The target is a DUF86 domain-containing protein from Cyanobacteriota.

Target sequence: MPRDLTAYLQDILDASAAIADVMRGVSIEDYRNTRSIRSSVEREFIIIGAALRRIGDLDARLFASISNSRAIVDFRNLLAHDYGAIDDDSVFGIVYSDLIVLQAEVAELLQKLTSAN

Starting minibinder: MSLREEYKKKYPNLSEEELTIIVEKQAELMKKTGKPYSWKDFIKRFRKKKKKKKKKKKKKKKK

Structure prediction before any mutation:
Amino acid sequence: MPRDLTAYLQDILDASAAIADVMRGVSIEDYRNTRSIRSSVEREFIIIGAALRRIGDLDARLFASISNSRAIVDFRNLLAHDYGAIDDDSVFGIVYSDLIVLQAEVAELLQKLTSAN
Amino acid sequence: MSLREEYKKKYPNLSEEELTIIVEKQAELMKKTGKPYSWKDFIKRFRKKKKKKKKKKKKKKKK
């Protein structure tokens, strides 16, 4: 069965929540020194970028309305394909900045889509 | 304009709690690393690094 927009939006929220859980109490020094945490966070960002790309395939206007949507997909492509290009401090910083923005925007979109039905 | 005001203006959907987390963590990270963190800044830095590598490769090939 093909997935719909609400399923991809939910995937982004679930992955964002998983990052928040893994990062609870984690300092930047801990992140730098803990491969299992970095791998978990990176996998969740790959899920986020893949889901966002699928949203773009289904609804280009919705994709464009999500802040940083192109940059998020590009970031996912770097994680998946360009080993060594990823700066651990940058990933840590994005968790506490633009990921929070994404989570808030996606939660609002999902609520609107499910309420409008 | 302060970082908090910039985020609130740009992202009106953020709660006050979310704004506080972002501002505090960005200030901490700027102090520890000397650079801002966002998807746009990361991609910009990556593209700059990639262009530098391509120029270095061309120079090595010519020599």
């Amino acid at each position: 069965m093909p997935r719909d927009l609400t399923a991809y939006l939910q995937d982004i929220l679930d992955a964002s929540a998983a990052i928040a859980d893994v990062m609870r109490g984690v300092s930047i020094e801990d992140y730098r020194n803990t491969r299992s945490i970095r791998s978990s966070v990176e996998r969740e960002f790959i899920i986020i970028g893949a889901a966002l790309r699928r949203i773009g395939d289904l609804d280009a206007r919705l994709f464009a309305s999500i802040s940083n949507s192109r940059a998020i997909v590009d970031f996912r492509n770097l994680l998946a394909h360009d080993y060594g290009a990823i700066d651990d401090d940058s990933v840590f910083g994005i968790v506490y900045s633009d990921l929070i923005v994404l989570q808030a925007e996606v939660a609002e979109l999902l609520q609107k889509l499910t309420s409008a039905n | 304009m302060s970082l908090r005001e910039e985020y609130k203006k740009k992202y009106p959907n953020l709660s006050e709690e979310e704004l506080t987390i972002i501002v505090e963590k960005q200030a901490e990270l700027m102090k520890k690393t000397g650079k801002p963190y966002s998807w746009k800044d990361f991609i910009k830095r990556f593209r700059k690094k990639k262009k530098k590598k391509k120029k270095k490769k061309k120079k090595k090939k010519k020599k």

Every structure and effect on binding here is computed rather than measured, so take each as a presumably sensible guess.

## Mutant 1: L14R/I21A

We begin with L14R/I21A, in the binder's first loop and second helix. Predicted affinity falls relative to the starting design, which remains our template, the best design so far. In the template, Leu14 rests against the target's Ile100 and Val101, and Ile21 also meets Ile100. The mutant cannot be placed reliably on the target. Loss of hydrophobic cover is a plausible cause, but we cannot blame either change alone.

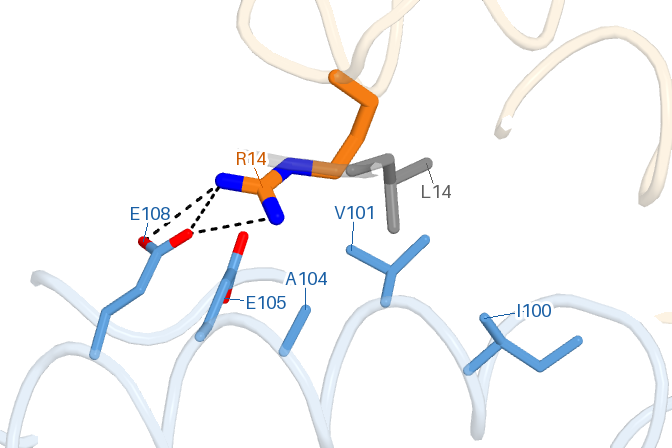
L14R near the target's Ile100 and Val101, with the old side chain in gray, the new one in orange and target residues in blue. Each close-up shows one of several predicted models, with close polar atoms joined by dashes; the text follows the consensus of the predictions, so the two can differ.

## Mutant 2: F46L

F46L, in the binder's third helix, leaves predicted affinity about level. Leucine reaches the target's Leu78 and Ala85 just as phenylalanine does, suggesting that this nonpolar spot does not require a ring. We keep the template.

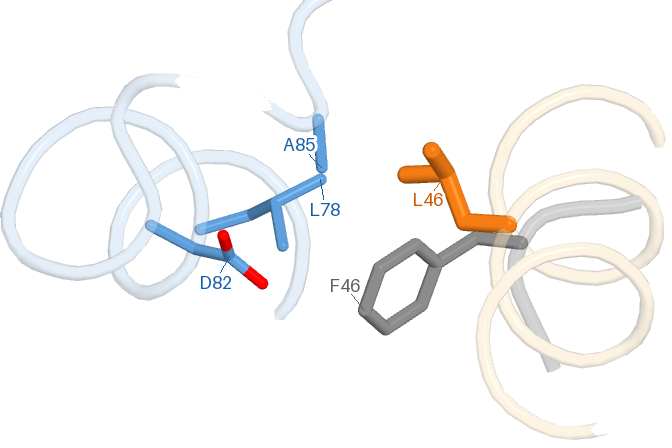
F46L beside the target's Leu78 and Ala85.

## Mutant 3: L29M/R47P

With L29M/R47P, we expect much the same affinity, and neither change is kept. In the second helix, methionine retains leucine's contact with the target's Phe92 and extends to Ile28 and Asp89. In the third, proline gives up arginine's salt bridge to the target's Asp74. The effects may both be small, or they may cancel.

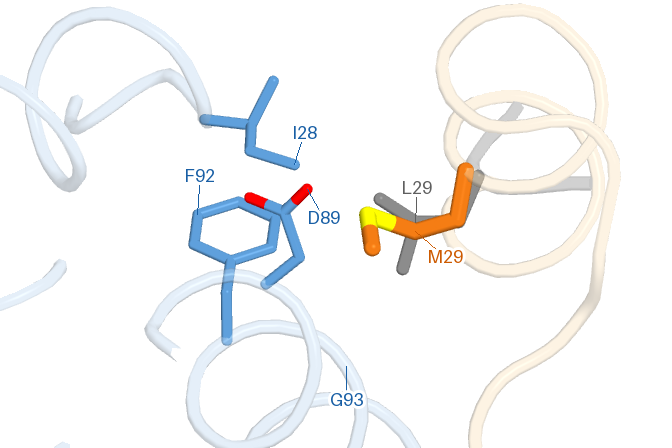
L29M with the target's Ile28, Asp89 and Phe92.

## Mutant 4: K32E

K32E reverses a charge in the second helix, and predicted affinity holds steady. Lysine forms a salt bridge with the target's Glu29, whereas glutamate pairs with its Arg32 and leans on Ile28. Trading one charged partner for another seems an even exchange, and the template stays.

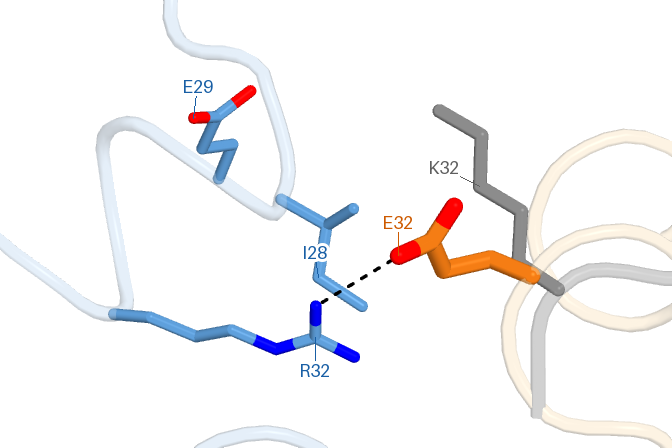
K32E among the target's Ile28, Glu29 and Arg32.

## Mutant 5: L14M/L29Q

L14M/L29Q is expected to be a weaker binder, so we set it aside. The template's Leu14 covers the target's Ile100 and Val101, while its Leu29 lies against the target's Phe92. We have no dependable structure for the mutant complex. Flexible methionine or polar glutamine may suit these greasy surfaces less well, although the pair doesn't tell us which.

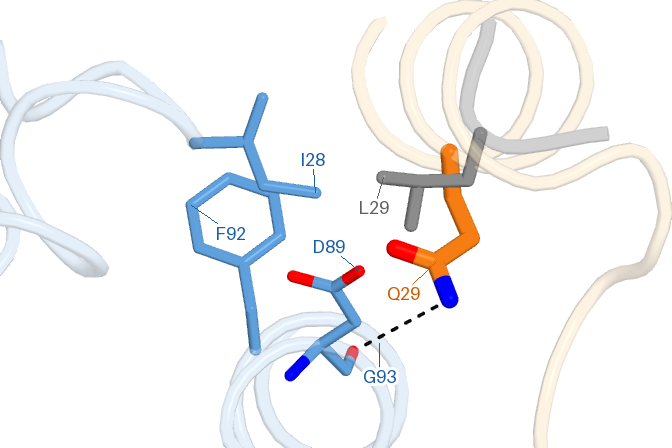
L29Q near the target's Ile28 and Phe92.

## Mutant 6: K40H

Next is K40H, in the third helix, with no real shift in predicted affinity. Lysine only grazes the target's Asn68, Ala71 and Asp98, and histidine just brushes Asp98. Neither seems to contribute much, and lysine stays.

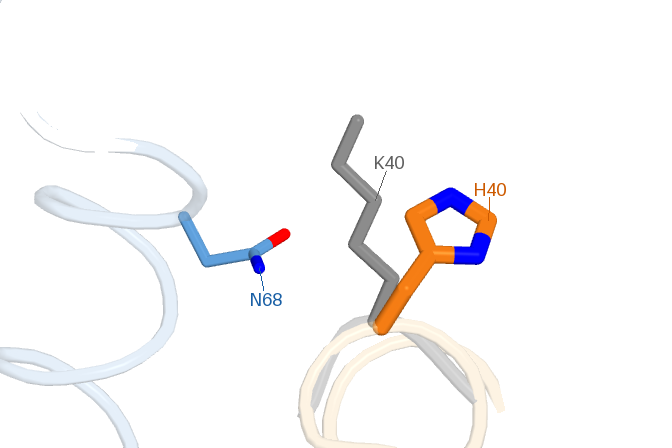
K40H next to the target's Asn68.

## Mutant 7: I22V/S38E

For I22V/S38E, predicted affinity falls, and the template stands. The binder's Ile22, in the second helix, sits against the target's Ser97 and Ile100. Its Ser38, in the second loop, lies at the fringe of the target's Ile94 and Asp98. Shortening to valine could loosen the packing, or glutamate could be repelled by Asp98, but the mutant's placement is too uncertain to say.

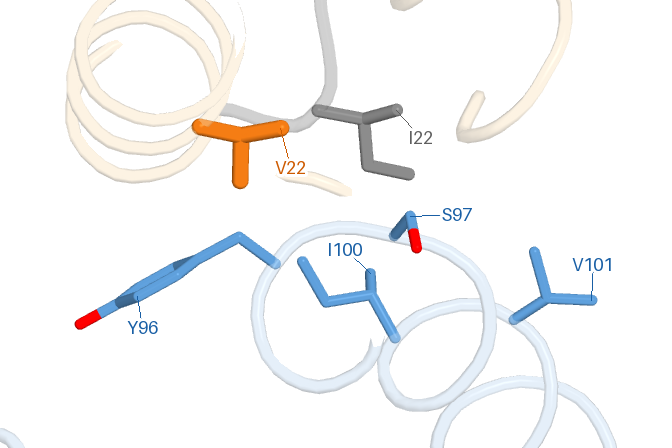
I22V beside the target's Ser97 and Ile100.

## Mutant 8: E18L/K40T

E18L/K40T is expected to bind about as well as the template and is not adopted. Leucine, in the second helix, meets the target's Ile100 as glutamate does, and Thr40 remains peripheral. Elsewhere, the binder's Tyr7 and Leu14 lose touch with the target's Val101 and Ile100, respectively, and its Asn13 loses a hydrogen bond to the target's Glu108, with no evident net cost.

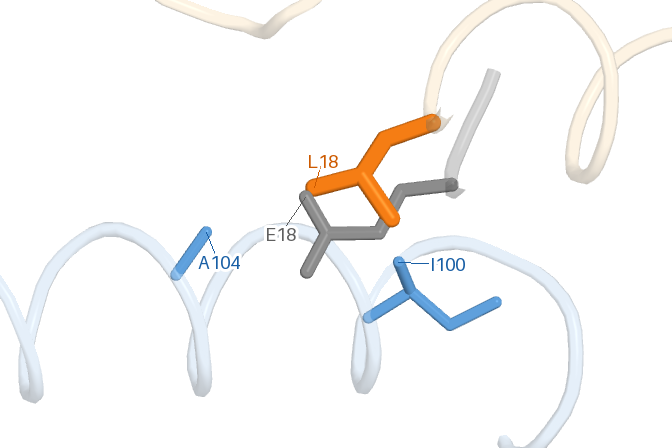
E18L with the target's Ile100 and Ala104.

## Mutant 9: I43F

Now take I43F, in the third helix. Predicted affinity rises sharply, and this becomes the template. Isoleucine contacts the target's Ala71, Asp74 and Phe75; phenylalanine keeps these and also reaches Leu78. Neighbors adjust too: the binder's Trp39 gains the target's Ala71 and loses Leu102, while the binder's Phe46 leaves the target's Ala85. The larger ring probably fills this mostly hydrophobic patch more completely, at least in these surroundings.

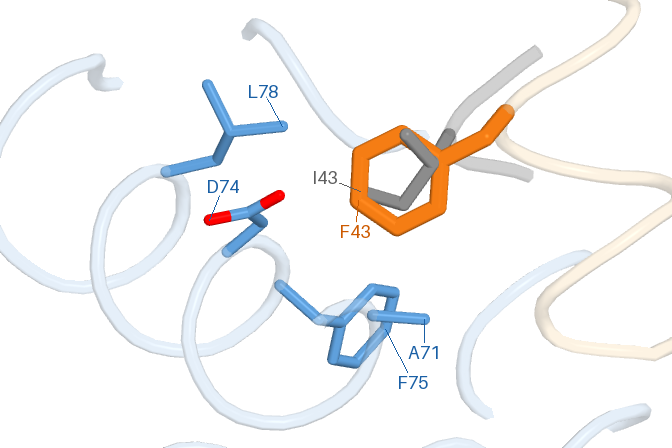
I43F against the target's Ala71, Asp74, Phe75 and Leu78.

## Mutant 10: K32E/W39L

K32E/W39L is expected to be a stronger binder, and both changes join Phe43 in the template. Glu32 again swaps the target's Glu29 for Arg32 and Ile28. At the start of the third helix, Leu39 keeps tryptophan's contacts with the target's Ala71, Ile72, Phe75, Ile94 and Asp98, including the backbone hydrogen bond to Asp98, but no longer reaches Phe45, Asn68 or Leu99.

Elsewhere, the binder's Gln26 gains a hydrogen bond to the target's Tyr96 backbone, and the binder's Phe46 returns to the target's Ala85. Perhaps the smaller leucine lets the helices settle better. Still, K32E was neutral only on an earlier template and W39L is untested alone, so the credit belongs to the pair.

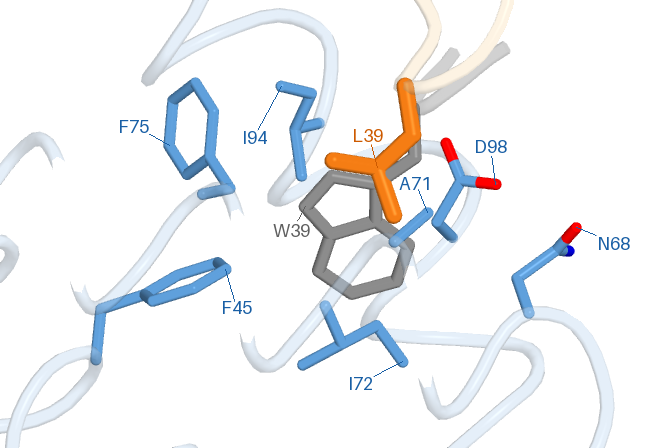
W39L among the target's Ala71, Ile72, Phe75, Ile94 and Asp98.

## Mutant 11: E28Q

E28Q, in the second helix, makes little difference to predicted affinity and is not kept. Glutamate rests on the target's Ile28 and hydrogen-bonds to its backbone, while glutamine hardly reaches it. That bond may be worth little, or renewed contact between the binder's Ile22 and the target's Ser97 may compensate.

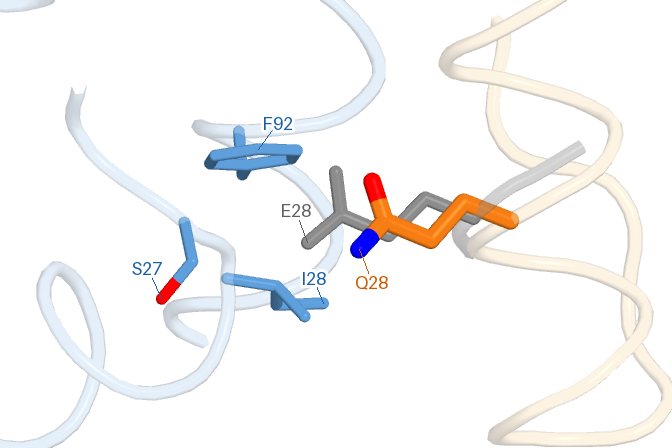
E28Q near the target's Ser27, Ile28 and Phe92.

## Mutant 12: T20D

After T20D, also in the second helix, predicted affinity is essentially unchanged. Neither threonine nor aspartate makes lasting contact with the target, which probably explains why the added charge is tolerated. The template stays.

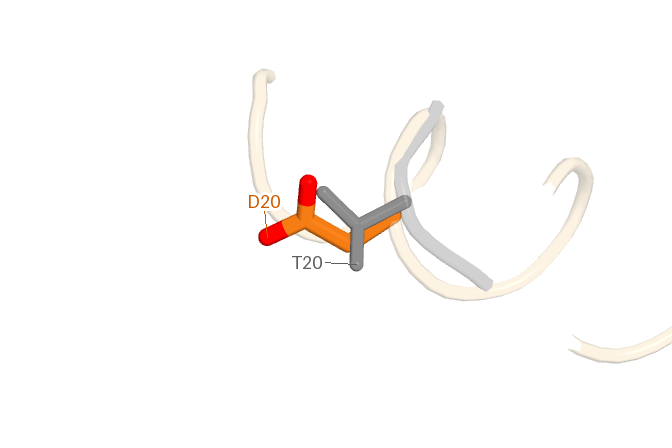
T20D, with no target residue near enough to draw.

## Mutant 13: F43I

F43I restores the original residue, and the mutant is expected to be a comparable binder. Phenylalanine lies against the target's Ala71, Asp74, Phe75 and Leu78, whereas isoleucine now only skims Ala71. The contacts do not explain why this costs so little, given the large predicted gain from I43F. The ring's value may depend on positions 32 and 39, which have since changed. We keep Phe43.

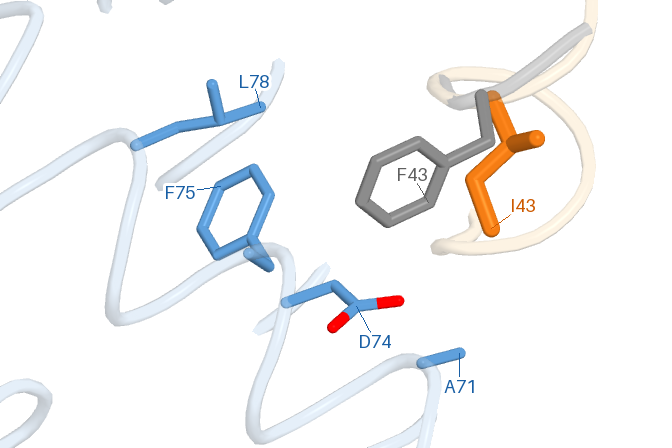
F43I beside the target's Ala71, Asp74, Phe75 and Leu78.

## Mutant 14: K48E/K61P

K48E/K61P alters the lysine-rich end of the third helix, and predicted affinity stays about where it is. Neither position engages the target consistently, before or after. That is presumably why even a charge reversal and a helix-breaking proline go unnoticed. Neither is carried forward.

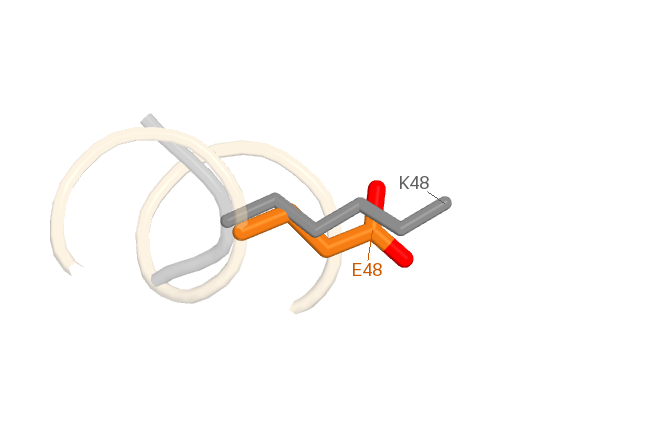
K48E, with no target residue close enough to show.

## Mutant 15: E18Q

With E18Q, we again expect similar affinity and retain the template. Glutamine lies against the target's Ile100 just as glutamate does, so the negative charge appears unnecessary here.

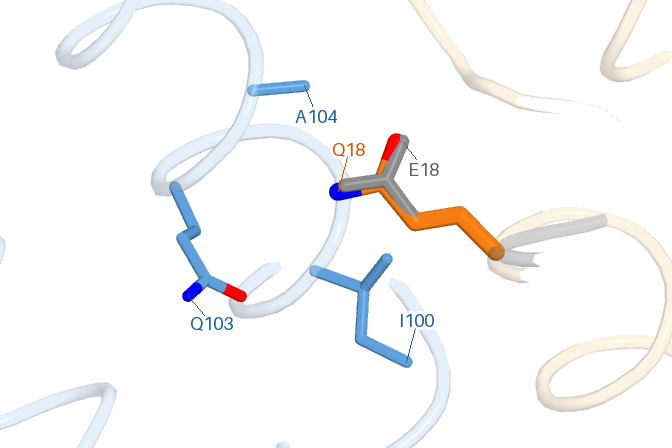
E18Q near the target's Ile100, Gln103 and Ala104.

## Mutant 16: N13I/S38T

N13I/S38T changes both binder loops without appreciably moving predicted affinity. Asn13 hydrogen-bonds to the target's Glu108 and the backbone of Ala104, while isoleucine instead nestles against Ala104, Glu105 and Glu108. Packing may substitute for the polar bonds. Thr38, like serine, only brushes the target, and the template stands.

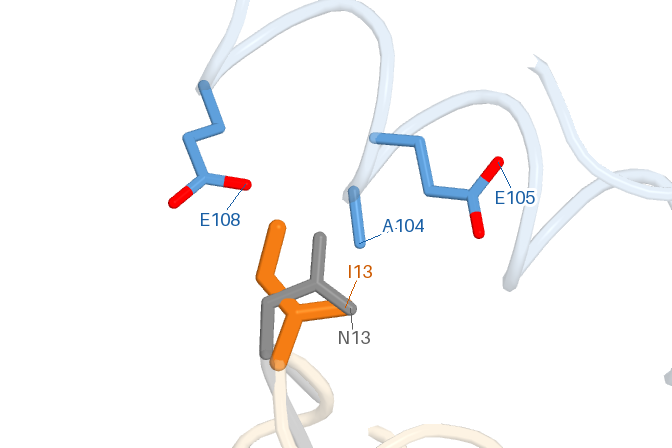
N13I with the target's Ala104, Glu105 and Glu108.

## Mutant 17: K25R

K25R, in the second helix, is expected to bind on a par with the template. Arginine keeps lysine's contacts with the target's Phe92 and Tyr96, and adds hydrogen bonds to Tyr96 and the Val26 backbone. These may do little more than replace bonds to water. We stay with lysine.

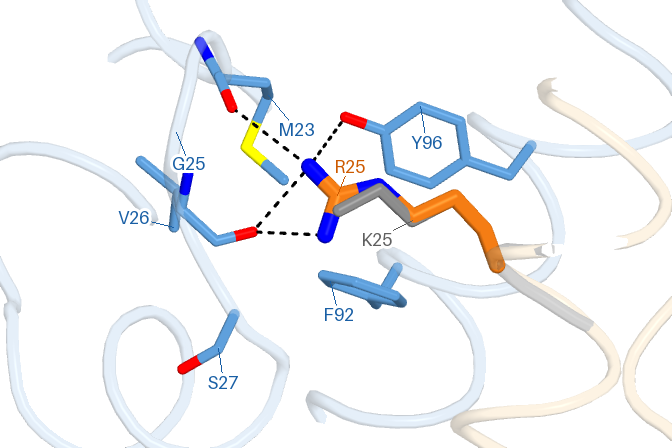
K25R beside the target's Val26, Phe92 and Tyr96.

## Mutant 18: E18V

For E18V, predicted affinity is flat, and glutamate stays. Valine still touches the target's Ile100, although the binder's Leu14 slips off that residue. Together with leucine and glutamine, this suggests that position 18 accepts quite varied chemistry.

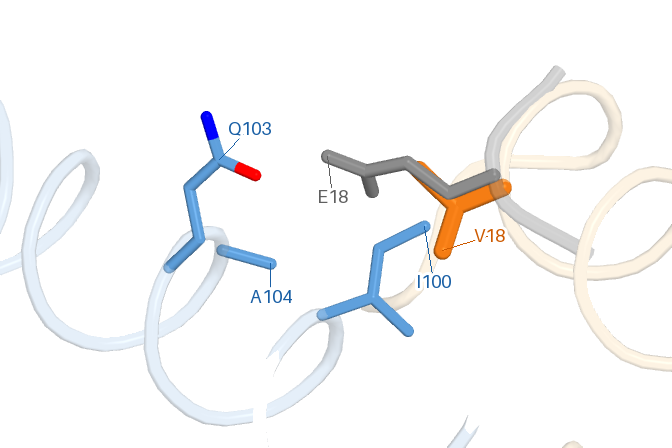
E18V next to the target's Ile100, Gln103 and Ala104.

## Mutant 19: Y11F/I22V

Y11F/I22V removes a hydroxyl in the first loop and a methyl group in the second helix. Predicted affinity falls steeply, and we keep neither change. Phe11 still meets the target's Val101, and Val22 its Ile100. However, the binder's Tyr7 and Leu14 both lose Val101, and its Glu18 loses Ile100, so the patch seems to loosen. I22V appears in both this mutant and the predicted weaker I22V/S38E, making it a suspect, but it is never tested alone.

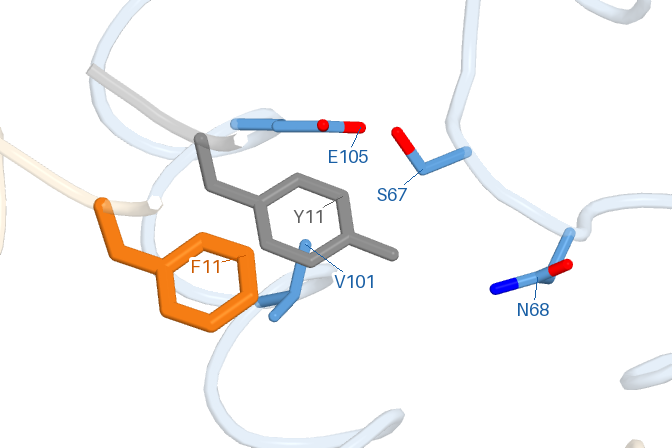
Y11F near the target's Ser67 and Val101.

## What the target wants

The best design overall is mutant 10, which carries K32E/W39L/I43F and is expected to be a far stronger binder than the starting design, with a confidently modelled interface.

Final sequence: MSLREEYKKKYPNLSEEELTIIVEKQAELMKETGKPYSLKDFFKRFRKKKKKKKKKKKKKKKK

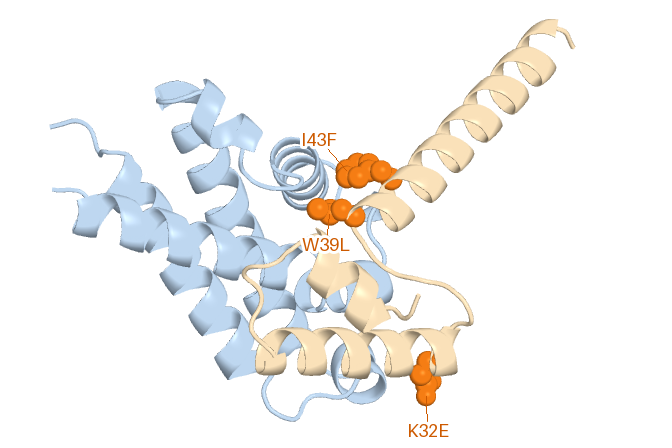
The final complex, with the target in pale blue, the binder in pale orange and side chains that differ from the start as orange spheres.

The predictions favor a hydrophobic face on the binder's third helix, with Leu39, Phe42, Phe43 and Phe46 covering the target's surface around Ala71, Phe75, Leu78 and Ile94. More bulk is not always favored. Leucine serves at 39 alongside Glu32, and is tolerated at 46. Phenylalanine at 43 brings a large predicted gain in the starting design, yet isoleucine does about as well once Glu32 and Leu39 are present.

They also favor keeping the binder's Tyr7, Tyr11, Leu14, Ile21 and Ile22 as nonpolar cover for the target's Ile100 and Val101. Further along, the binder's Lys25 and Leu29 offer long carbon chains to the target's Phe92, Gln26 supplies hydrogen bonds to the target's backbone, and acidic Glu32 pairs with the target's Arg32.

Extra hydrogen bonds, a swapped salt bridge on its own and changes away from the interface bring little predicted benefit. What the predictions discourage is disturbing the cover over the target's Ile100 and Val101: every mutant expected to bind more weakly replaces the binder's Leu14 or shortens its Ile22, though always alongside another change.